# Shaping an antibody Fv against a bacterial DNA-binding protein

The starting design was an antibody Fv set against the last helix and C-terminal tail of a DNA-binding protein from Pseudomonadota. All structures and binding effects described here were predicted by computer, and none was measured at the bench.

Target: MHQQSTITPSSFPPLDQETRPTVSTAAAAYYLDRKMQTLHIWACKENGPVRPVRVHGRLAWPVAEIRRVLGVEG

Starting design: VH: EVQLVESGGGLVQPGGSLRLSCAASGFTISNDNMHWVRQAPGKGLEWVARIIPILGYPRYADSVKGRFTISADTSKNTAYLQMNSLRAEDTAVYYCSREEITSTKISEVWGQGTLVTVSS VL: DIQMTQSPSSLSASVGDRVTITCRASQDIKSGVAWYQQKPGKAPKLLIYSTSNRASGVPSRFSGSRSGTDFTLTISSLQPEDFATYYCQQRFTLSRTFGQGTKVEIK

This is the structural model for those sequences.
Amino acid sequence: MHQQSTITPSSFPPLDQETRPTVSTAAAAYYLDRKMQTLHIWACKENGPVRPVRVHGRLAWPVAEIRRVLGVEG
Amino acid sequence: EVQLVESGGGLVQPGGSLRLSCAASGFTISNDNMHWVRQAPGKGLEWVARIIPILGYPRYADSVKGRFTISADTSKNTAYLQMNSLRAEDTAVYYCSREEITSTKISEVWGQGTLVTVSS
Amino acid sequence: DIQMTQSPSSLSASVGDRVTITCRASQDIKSGVAWYQQKPGKAPKLLIYSTSNRASGVPSRFSGSRSGTDFTLTISSLQPEDFATYYCQQRFTLSRTFGQGTKVEIK
């Protein structure tokens, strides 16, 4: 597995400014400081700290669950 | 029974190093928010650092960045605080705490604290 | 960094009094405030999280509220066991910030 140094796309808002109820795997990976592949494995094995939902076959990651796992309130 | 036990405190000279341990029992630390909080004698609480072991990307208070390192060993169910370049102002009781956050509530467990004294 | 300015630094009150402690955040932090109680020689105990939710086992005389960046802990009828120091804490970011504390002395 090839490690990337960071994923910090300028197109995602800071988590404290995220208003969408769910986000893409790319955004969720950014917020959780993980590779997208890790989140795909979590979705497949149902073993991650955040469980996605499927909307028309696409993974959608609940922002409330991301915030809960990270221990941020408000 | 859910418990946290801190150890590794003691007397150290300025510029020295210590490693604090926070051993957990009754739960596994991998998904929890683990924190270190310190309190200098007669002073208020100061947050020091946090880690979520499964995510592994820690955060630090500005006062300790570059000197302290938080880590976790899930095989030993233990969190650590490596403290380097210690200063007199680092003298405090160091508490370890665990935040468990469910969809319906937040609960916390705190250890008893371990005293670190930095003095010539 | 987010600063939490807590007031007063100390107060004295009688059993049965209503006690109010305030914290002001240096920026908008939504509802991201917790309140802690600490008795001498003991670890802190969580009382309130997310502005107004009582932690498990916390008596209903403790309540929290928010107006903008001002946050309030209220003890509606002070009891002898409420002698302690109280801290607010922001939990809006990945870090944490405590206020400086309020010592409540019971006459």

Binder residues carry H: for heavy chain or L: for light, numbered sequentially along each chain. Target residues have no prefix.

In the heavy chain, H:N33, H:R50 and H:I101 hydrogen-bonded to V69, L70 and R68, respectively. CDR-H2 rested against D33, R34, W42 and L70. The light chain held the tail: L:R96 bonded to the backbone of G71, L:S50 and L:R91 gripped E73, and L:K30 lay against G74. L:F92 touched D16, while L:L94 covered L70 and V72.

Each trial mutated the best design so far, the template, and was judged against it.

## Trial 1: L:T93->Q

L:T93, in CDR-L3, only grazed V72. With glutamine there, predicted affinity held steady, and the template was kept. The longer side chain also just brushed V72, suggesting that this position contributed little.

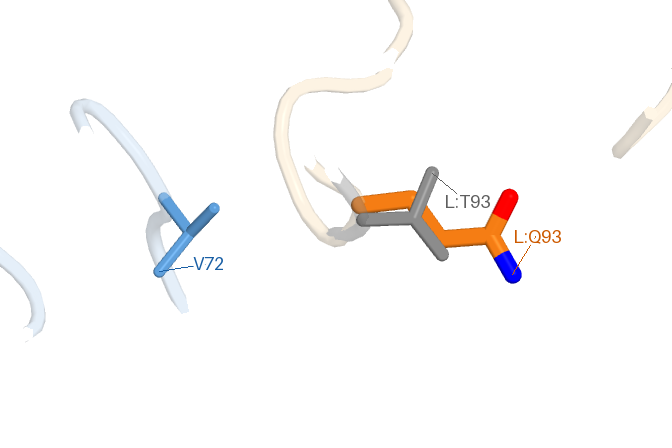
L:T93->Q beside V72, with the old side chain gray, the new one orange and target residues blue, as in all close-ups. Here and below, any dashes link polar atoms that lie close in one sampled model; the text goes by what most predictions agree on, which may be fewer bonds.

## Trial 2: L:G32->D

L:G32, in CDR-L1, made faint contact with E73 and G74. Aspartate brought a large predicted loss and was dropped. The variant could not be placed reliably on the target. Plausibly, it added both bulk and negative charge beside an already acidic tail.

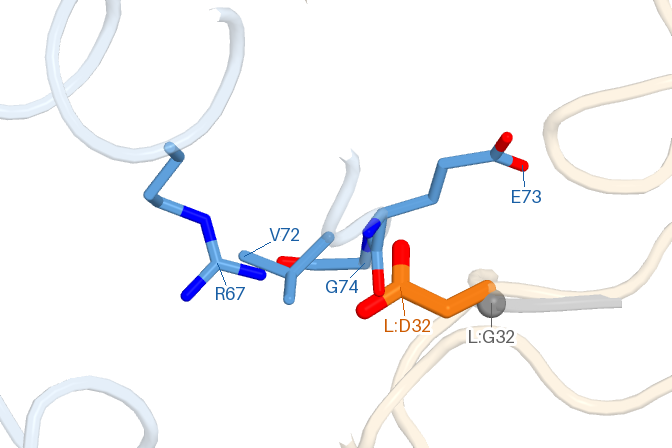
L:G32->D, laid onto the template's pose, with R67, V72, E73 and G74.

## Trial 3: L:S50->T

L:S50, in CDR-L2, hydrogen-bonded to E73 through both backbone and side chain. Threonine made no appreciable difference to predicted affinity, so serine stayed. Both bonds survived, as one might expect when the hydroxyl is preserved.

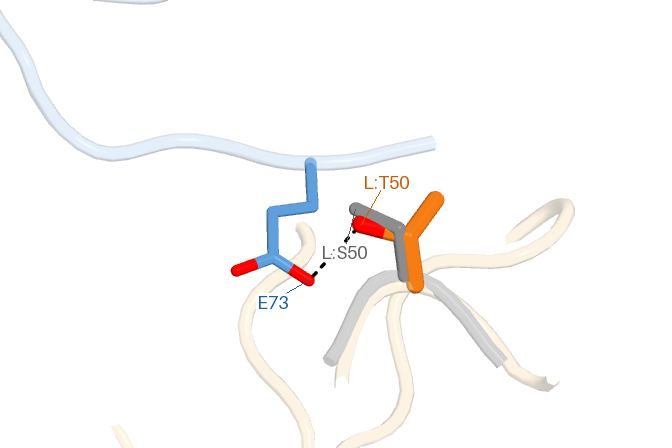
L:S50->T next to E73.

## Trial 4: L:I52 aside, H:I52->P

H:I52, in CDR-H2, nestled against L70. The proline variant was a poorer predicted binder and was set aside. Its pose was too uncertain to interpret, but proline may have offered less hydrophobic reach or distorted the loop.

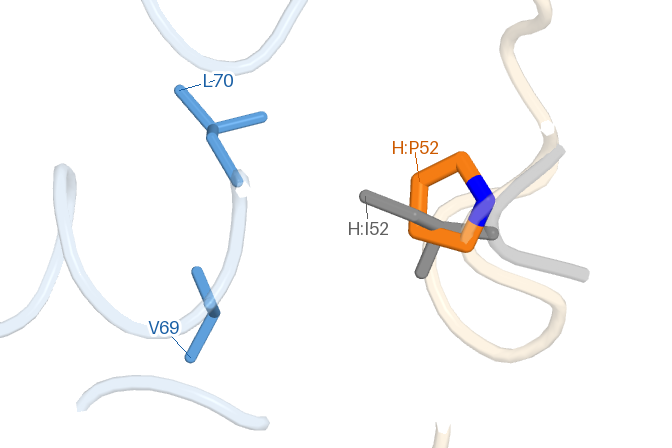
H:I52->P with V69 and L70.

## Trial 5: H:I54->L

H:I54, also in CDR-H2, lightly touched P49. Predicted affinity fell with leucine, and isoleucine was retained. The new side chain skimmed R34 instead. Such faint contacts explain little, though the position of the side chain's branch may have mattered.

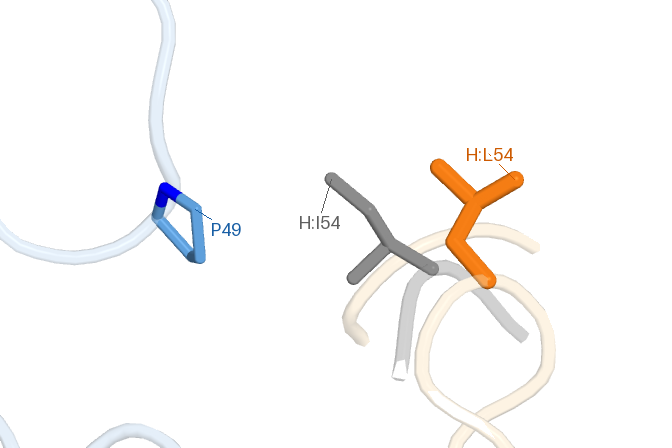
H:I54->L near P49.

## Trial 6: L:K30->R

L:K30, in CDR-L1, lay against the terminal G74. Arginine left predicted affinity about level and was not adopted. It kept that contact and hydrogen-bonded to the backbone of D16, but also approached the positive R67. The two effects may have cancelled.

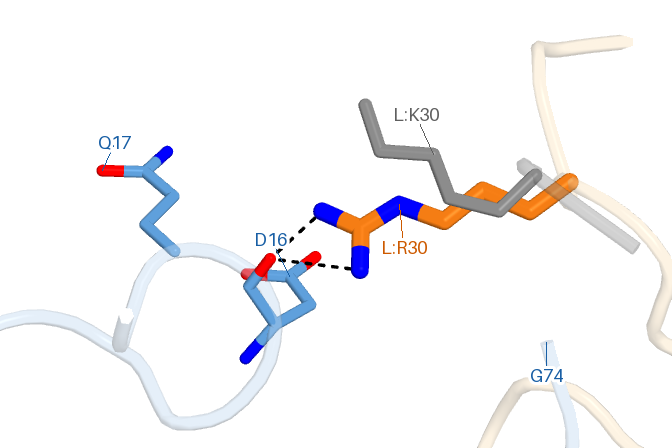
L:K30->R with D16, Q17 and G74.

## Trial 7: L:K30->S

The same lysine on G74 was next replaced by serine. This mutation was expected to reduce affinity, and lysine remained. Serine still touched G74, so contact alone seemed insufficient. Lysine and arginine share length and positive charge, which probably suited the acidic end of the target.

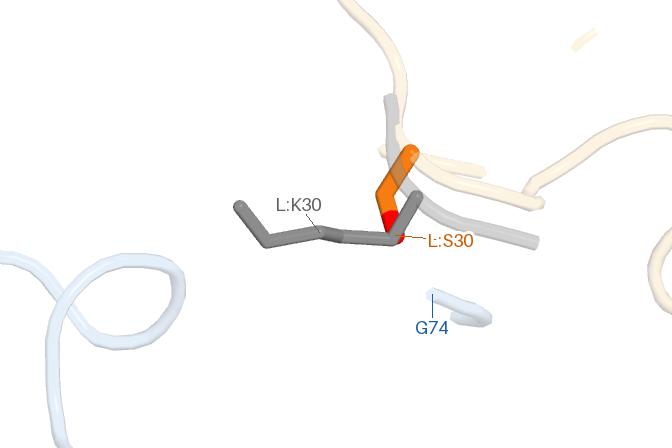
L:K30->S beside G74.

## Trial 8: L:S50->V and L:R91->Y

Both original residues held E73: L:S50 through hydrogen bonds, and L:R91, in CDR-L3, through a salt bridge, packing and a backbone-to-backbone bond. Predicted affinity fell sharply, and the pair was rejected. No dependable pose emerged. Removing the hydroxyl and the positive charge together probably left E73 poorly partnered, though their separate costs were unknown.

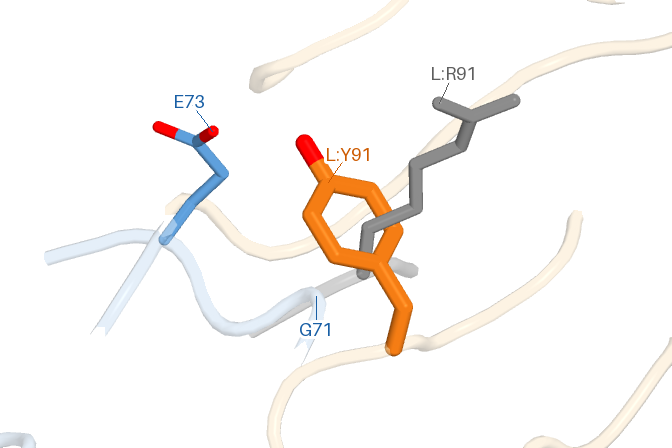
L:R91->Y with G71 and E73.

## Trial 9: H:G56->D

H:G56, in CDR-H2, had only glancing contact with R34. Aspartate produced a predicted gain, and this variant became the template. The contact remained marginal and did not explain the result. Longer-range attraction to the positive R34 was one possibility.

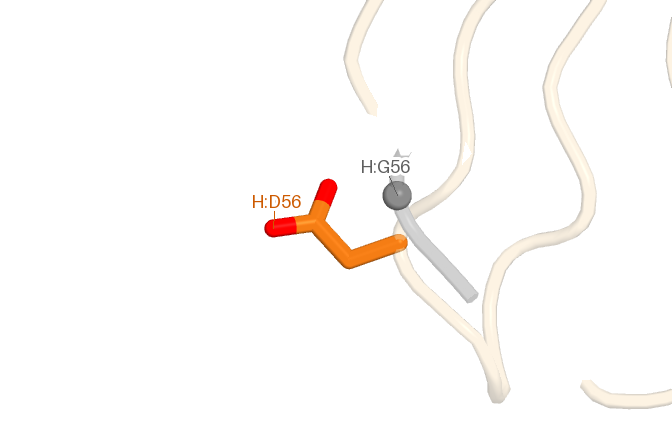
H:G56->D, with no target residue close enough to be drawn.

## Trial 10: H:E99->Y

H:E99, in CDR-H3, had no lasting contact with the target. Predicted affinity rose greatly with tyrosine, which was carried forward. The new residue rested on G71 and hydrogen-bonded to E73, while L:F92 gained contact with G74.

Tyrosine seemed well suited here: a flat ring can lie close against glycine, and a hydroxyl can donate a hydrogen bond to glutamate. Removing a negative charge near E73 may also have helped.

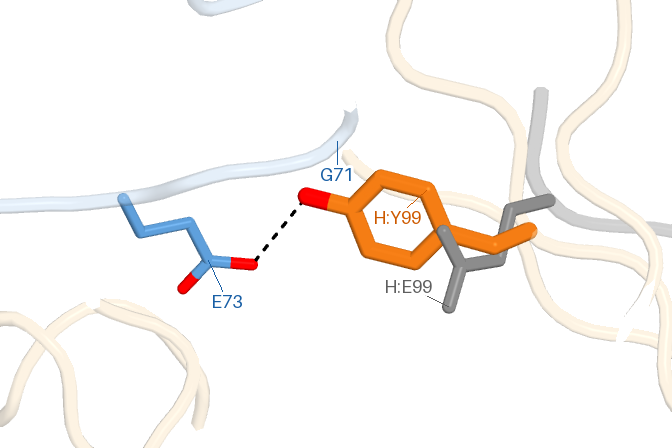
H:E99->Y with G71 and E73.

## Trial 11: L:Y49->N

L:Y49, a framework residue, just reached E73. The asparagine variant was a comparable predicted binder, and the template stood. Asparagine both touched and hydrogen-bonded to E73, but another partner may have added little to a glutamate that already had several.

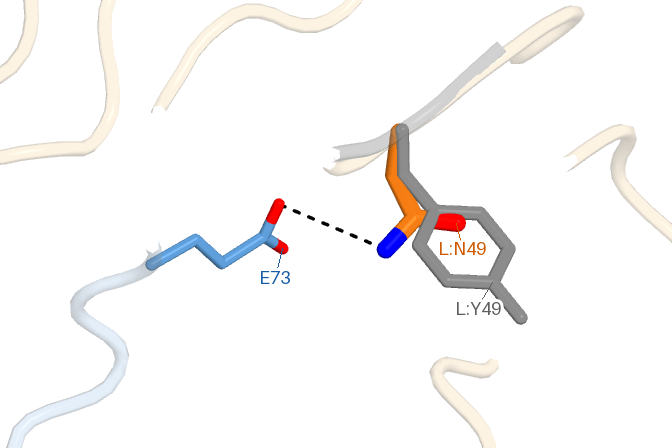
L:Y49->N next to E73.

## Trial 12: H:Y57->L and L:F92->V

In the template, H:Y57 of CDR-H2 spanned L32, D33 and L70, and L:F92 of CDR-L3 touched D16 and G74. Together the mutations gave a predicted loss and were discarded. Leucine kept only D33, valine kept only D16, and L:K30 lost G74. The smaller side chains apparently covered too little surface, but this trial could not separate their effects.

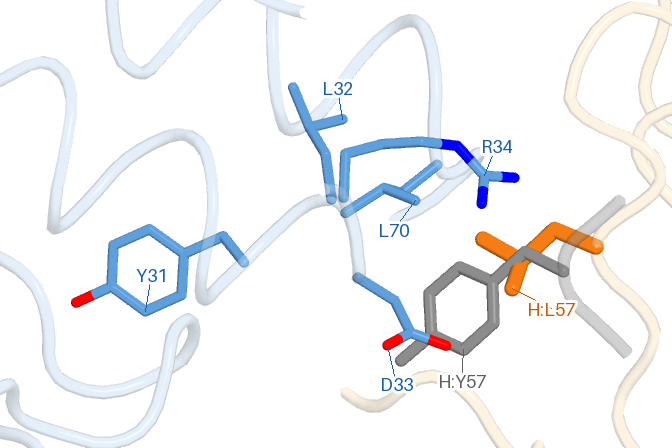
H:Y57->L with Y31, L32, D33, R34 and L70.

## Trial 13: H:I101->T and L:S31->Y

H:I101, in CDR-H3, now simply leaned on R68, and L:S31, in CDR-L1, grazed G74. Predicted affinity was essentially unchanged, so neither mutation was kept. Threonine held the R68 contact and added a hydrogen bond through its backbone. Tyrosine hardly engaged G74, and L:F92 lost its contact there, perhaps offsetting the added bond.

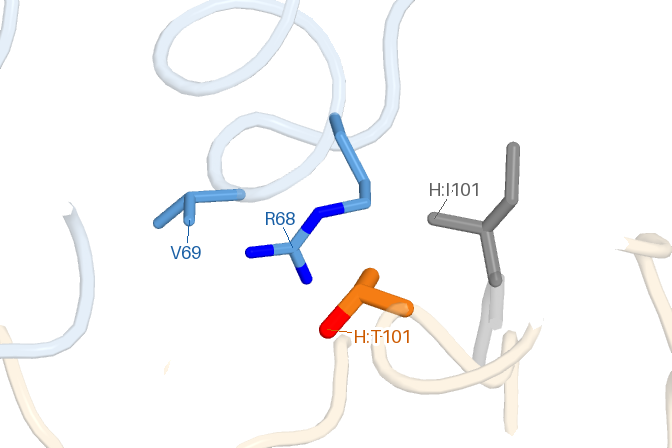
H:I101->T with R68 and V69.

## Trial 14: H:Y57->W and H:Y99->L

H:Y57 covered L32, D33 and L70, while H:Y99 lay on G71 and bonded to E73. The double mutant was a much poorer predicted binder and went no further. Tryptophan retained all three neighbors. Leucine still met G71 but could not hydrogen-bond to E73. That missing bond was the visible suspect, although a cost from the bulkier tryptophan could not be excluded.

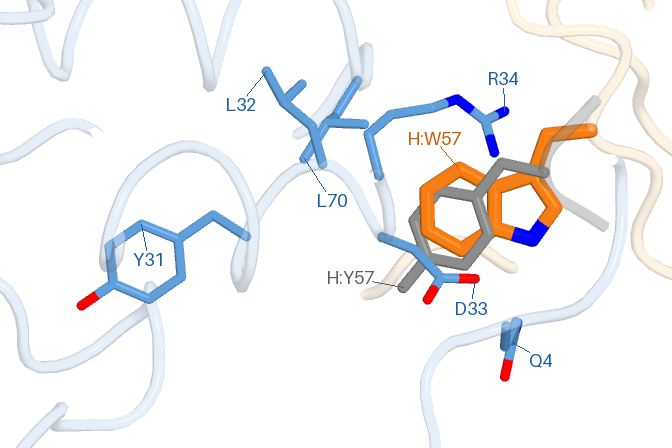
H:Y57->W with Q4, Y31, L32, D33, R34 and L70.

## Trial 15: H:Y57->R

This time the tyrosine across L32, D33 and L70 was changed alone. Arginine caused a steep predicted loss, and tyrosine stayed. The new residue formed a salt bridge with D33 and bonded to its backbone, but gave up L32 and L70 and sat near the positive R34. L:F92 also lost G74. The salt bridge apparently could not make up for lost hydrophobic contact and nearby repulsion.

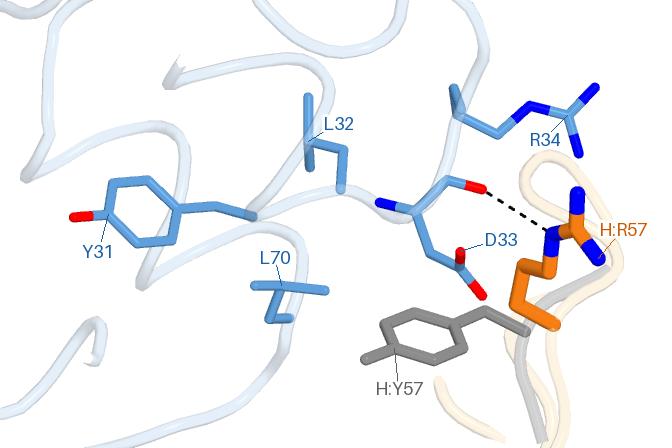
H:Y57->R with Y31, L32, D33, R34 and L70.

## Trial 16: H:I101->T and L:R54->L

H:I101 rested on R68, whereas L:R54, in CDR-L2, made no consistent target contact. This pair was expected to enhance affinity and became the template. Threonine again touched R68 and bonded to it through the backbone, while leucine stayed clear of the target. Unlike in trial 13, L:F92 kept G74. Neither mutation was tested alone, so the gain could be credited only to the pair.

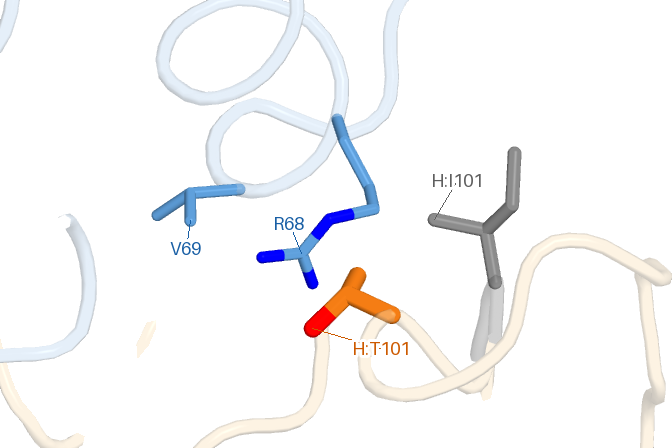
H:I101->T beside R68 and V69.

## Trial 17: H:E100->K and L:F92->V

H:E100, in CDR-H3, had no regular target partner, and L:F92 lay against D16 and G74. Predicted affinity fell, leaving the template in place. Lysine found no partner either, and valine only skimmed D16, V72, E73 and G74. Elsewhere, H:Y57 lost L32 and H:T101 lost its bond to R68, suggesting a generally looser fit.

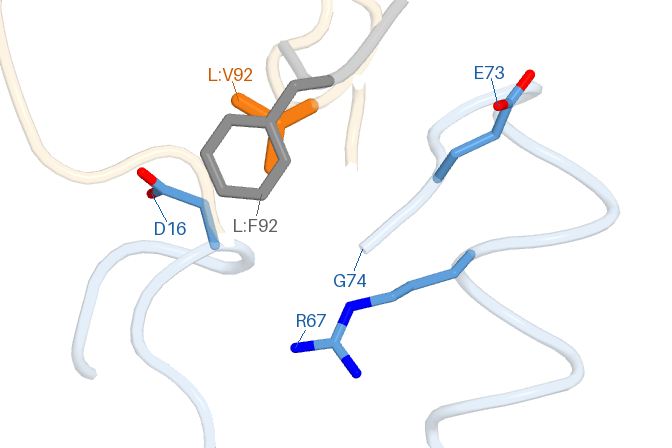
L:F92->V with D16, R67, E73 and G74.

## Trial 18: L:F92->V

Here the phenylalanine touching D16 and G74 was the only residue changed. The result was a predicted loss, and phenylalanine was retained. Valine again merely brushed D16 and the tail, apparently too short to replace the ring. This mutation therefore probably contributed to the predicted losses in trials 12 and 17.

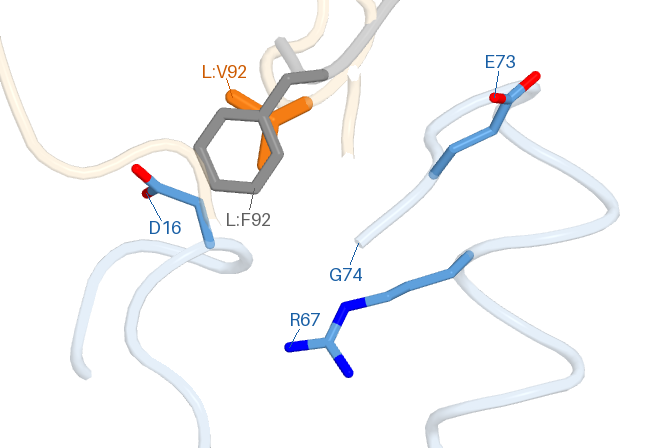
L:F92->V near D16, R67, E73 and G74.

## The final design

The best design came from trial 16 and carried H:G56->D, H:E99->Y, H:I101->T and L:R54->L. It was a far better predicted binder than the start, with a confidently modelled interface.

Final design: VH: EVQLVESGGGLVQPGGSLRLSCAASGFTISNDNMHWVRQAPGKGLEWVARIIPILDYPRYADSVKGRFTISADTSKNTAYLQMNSLRAEDTAVYYCSRYETTSTKISEVWGQGTLVTVSS VL: DIQMTQSPSSLSASVGDRVTITCRASQDIKSGVAWYQQKPGKAPKLLIYSTSNLASGVPSRFSGSRSGTDFTLTISSLQPEDFATYYCQQRFTLSRTFGQGTKVEIK

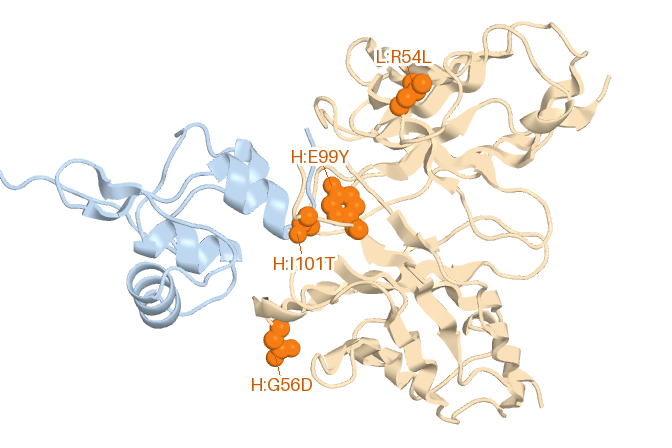
The whole final complex, with the target pale blue, the binder pale orange and side chains that differ from the start as orange spheres.

## What this target wants

The predictions favored a binder that surrounded E73 with complementary partners: positive L:R91, a small hydroxyl side chain at L:50, and tyrosine at H:99, which also covered G71. Near G74, they preferred a long, positive residue at L:30 and the large ring of L:F92, which reached D16 as well.

Around L70, they favored hydrophobic cover from H:I52 and H:Y57, with the tyrosine extending to L32 and D33. Isoleucine was preferred to leucine at H:54, and aspartate to glycine at H:56. H:N33, H:L55, H:T101 and L:R96 supplied hydrogen bonds to V69, R34, R68 and G71, and L:L94 touched L70, although none of these was mutated alone.

The predictions argued against aspartate at L:32, proline at H:52, arginine at H:57, shrinking L:K30 or L:F92, and stripping E73 of its partners. Extra polar contacts did not reliably raise predicted affinity, particularly when they displaced packing or brought like charges together.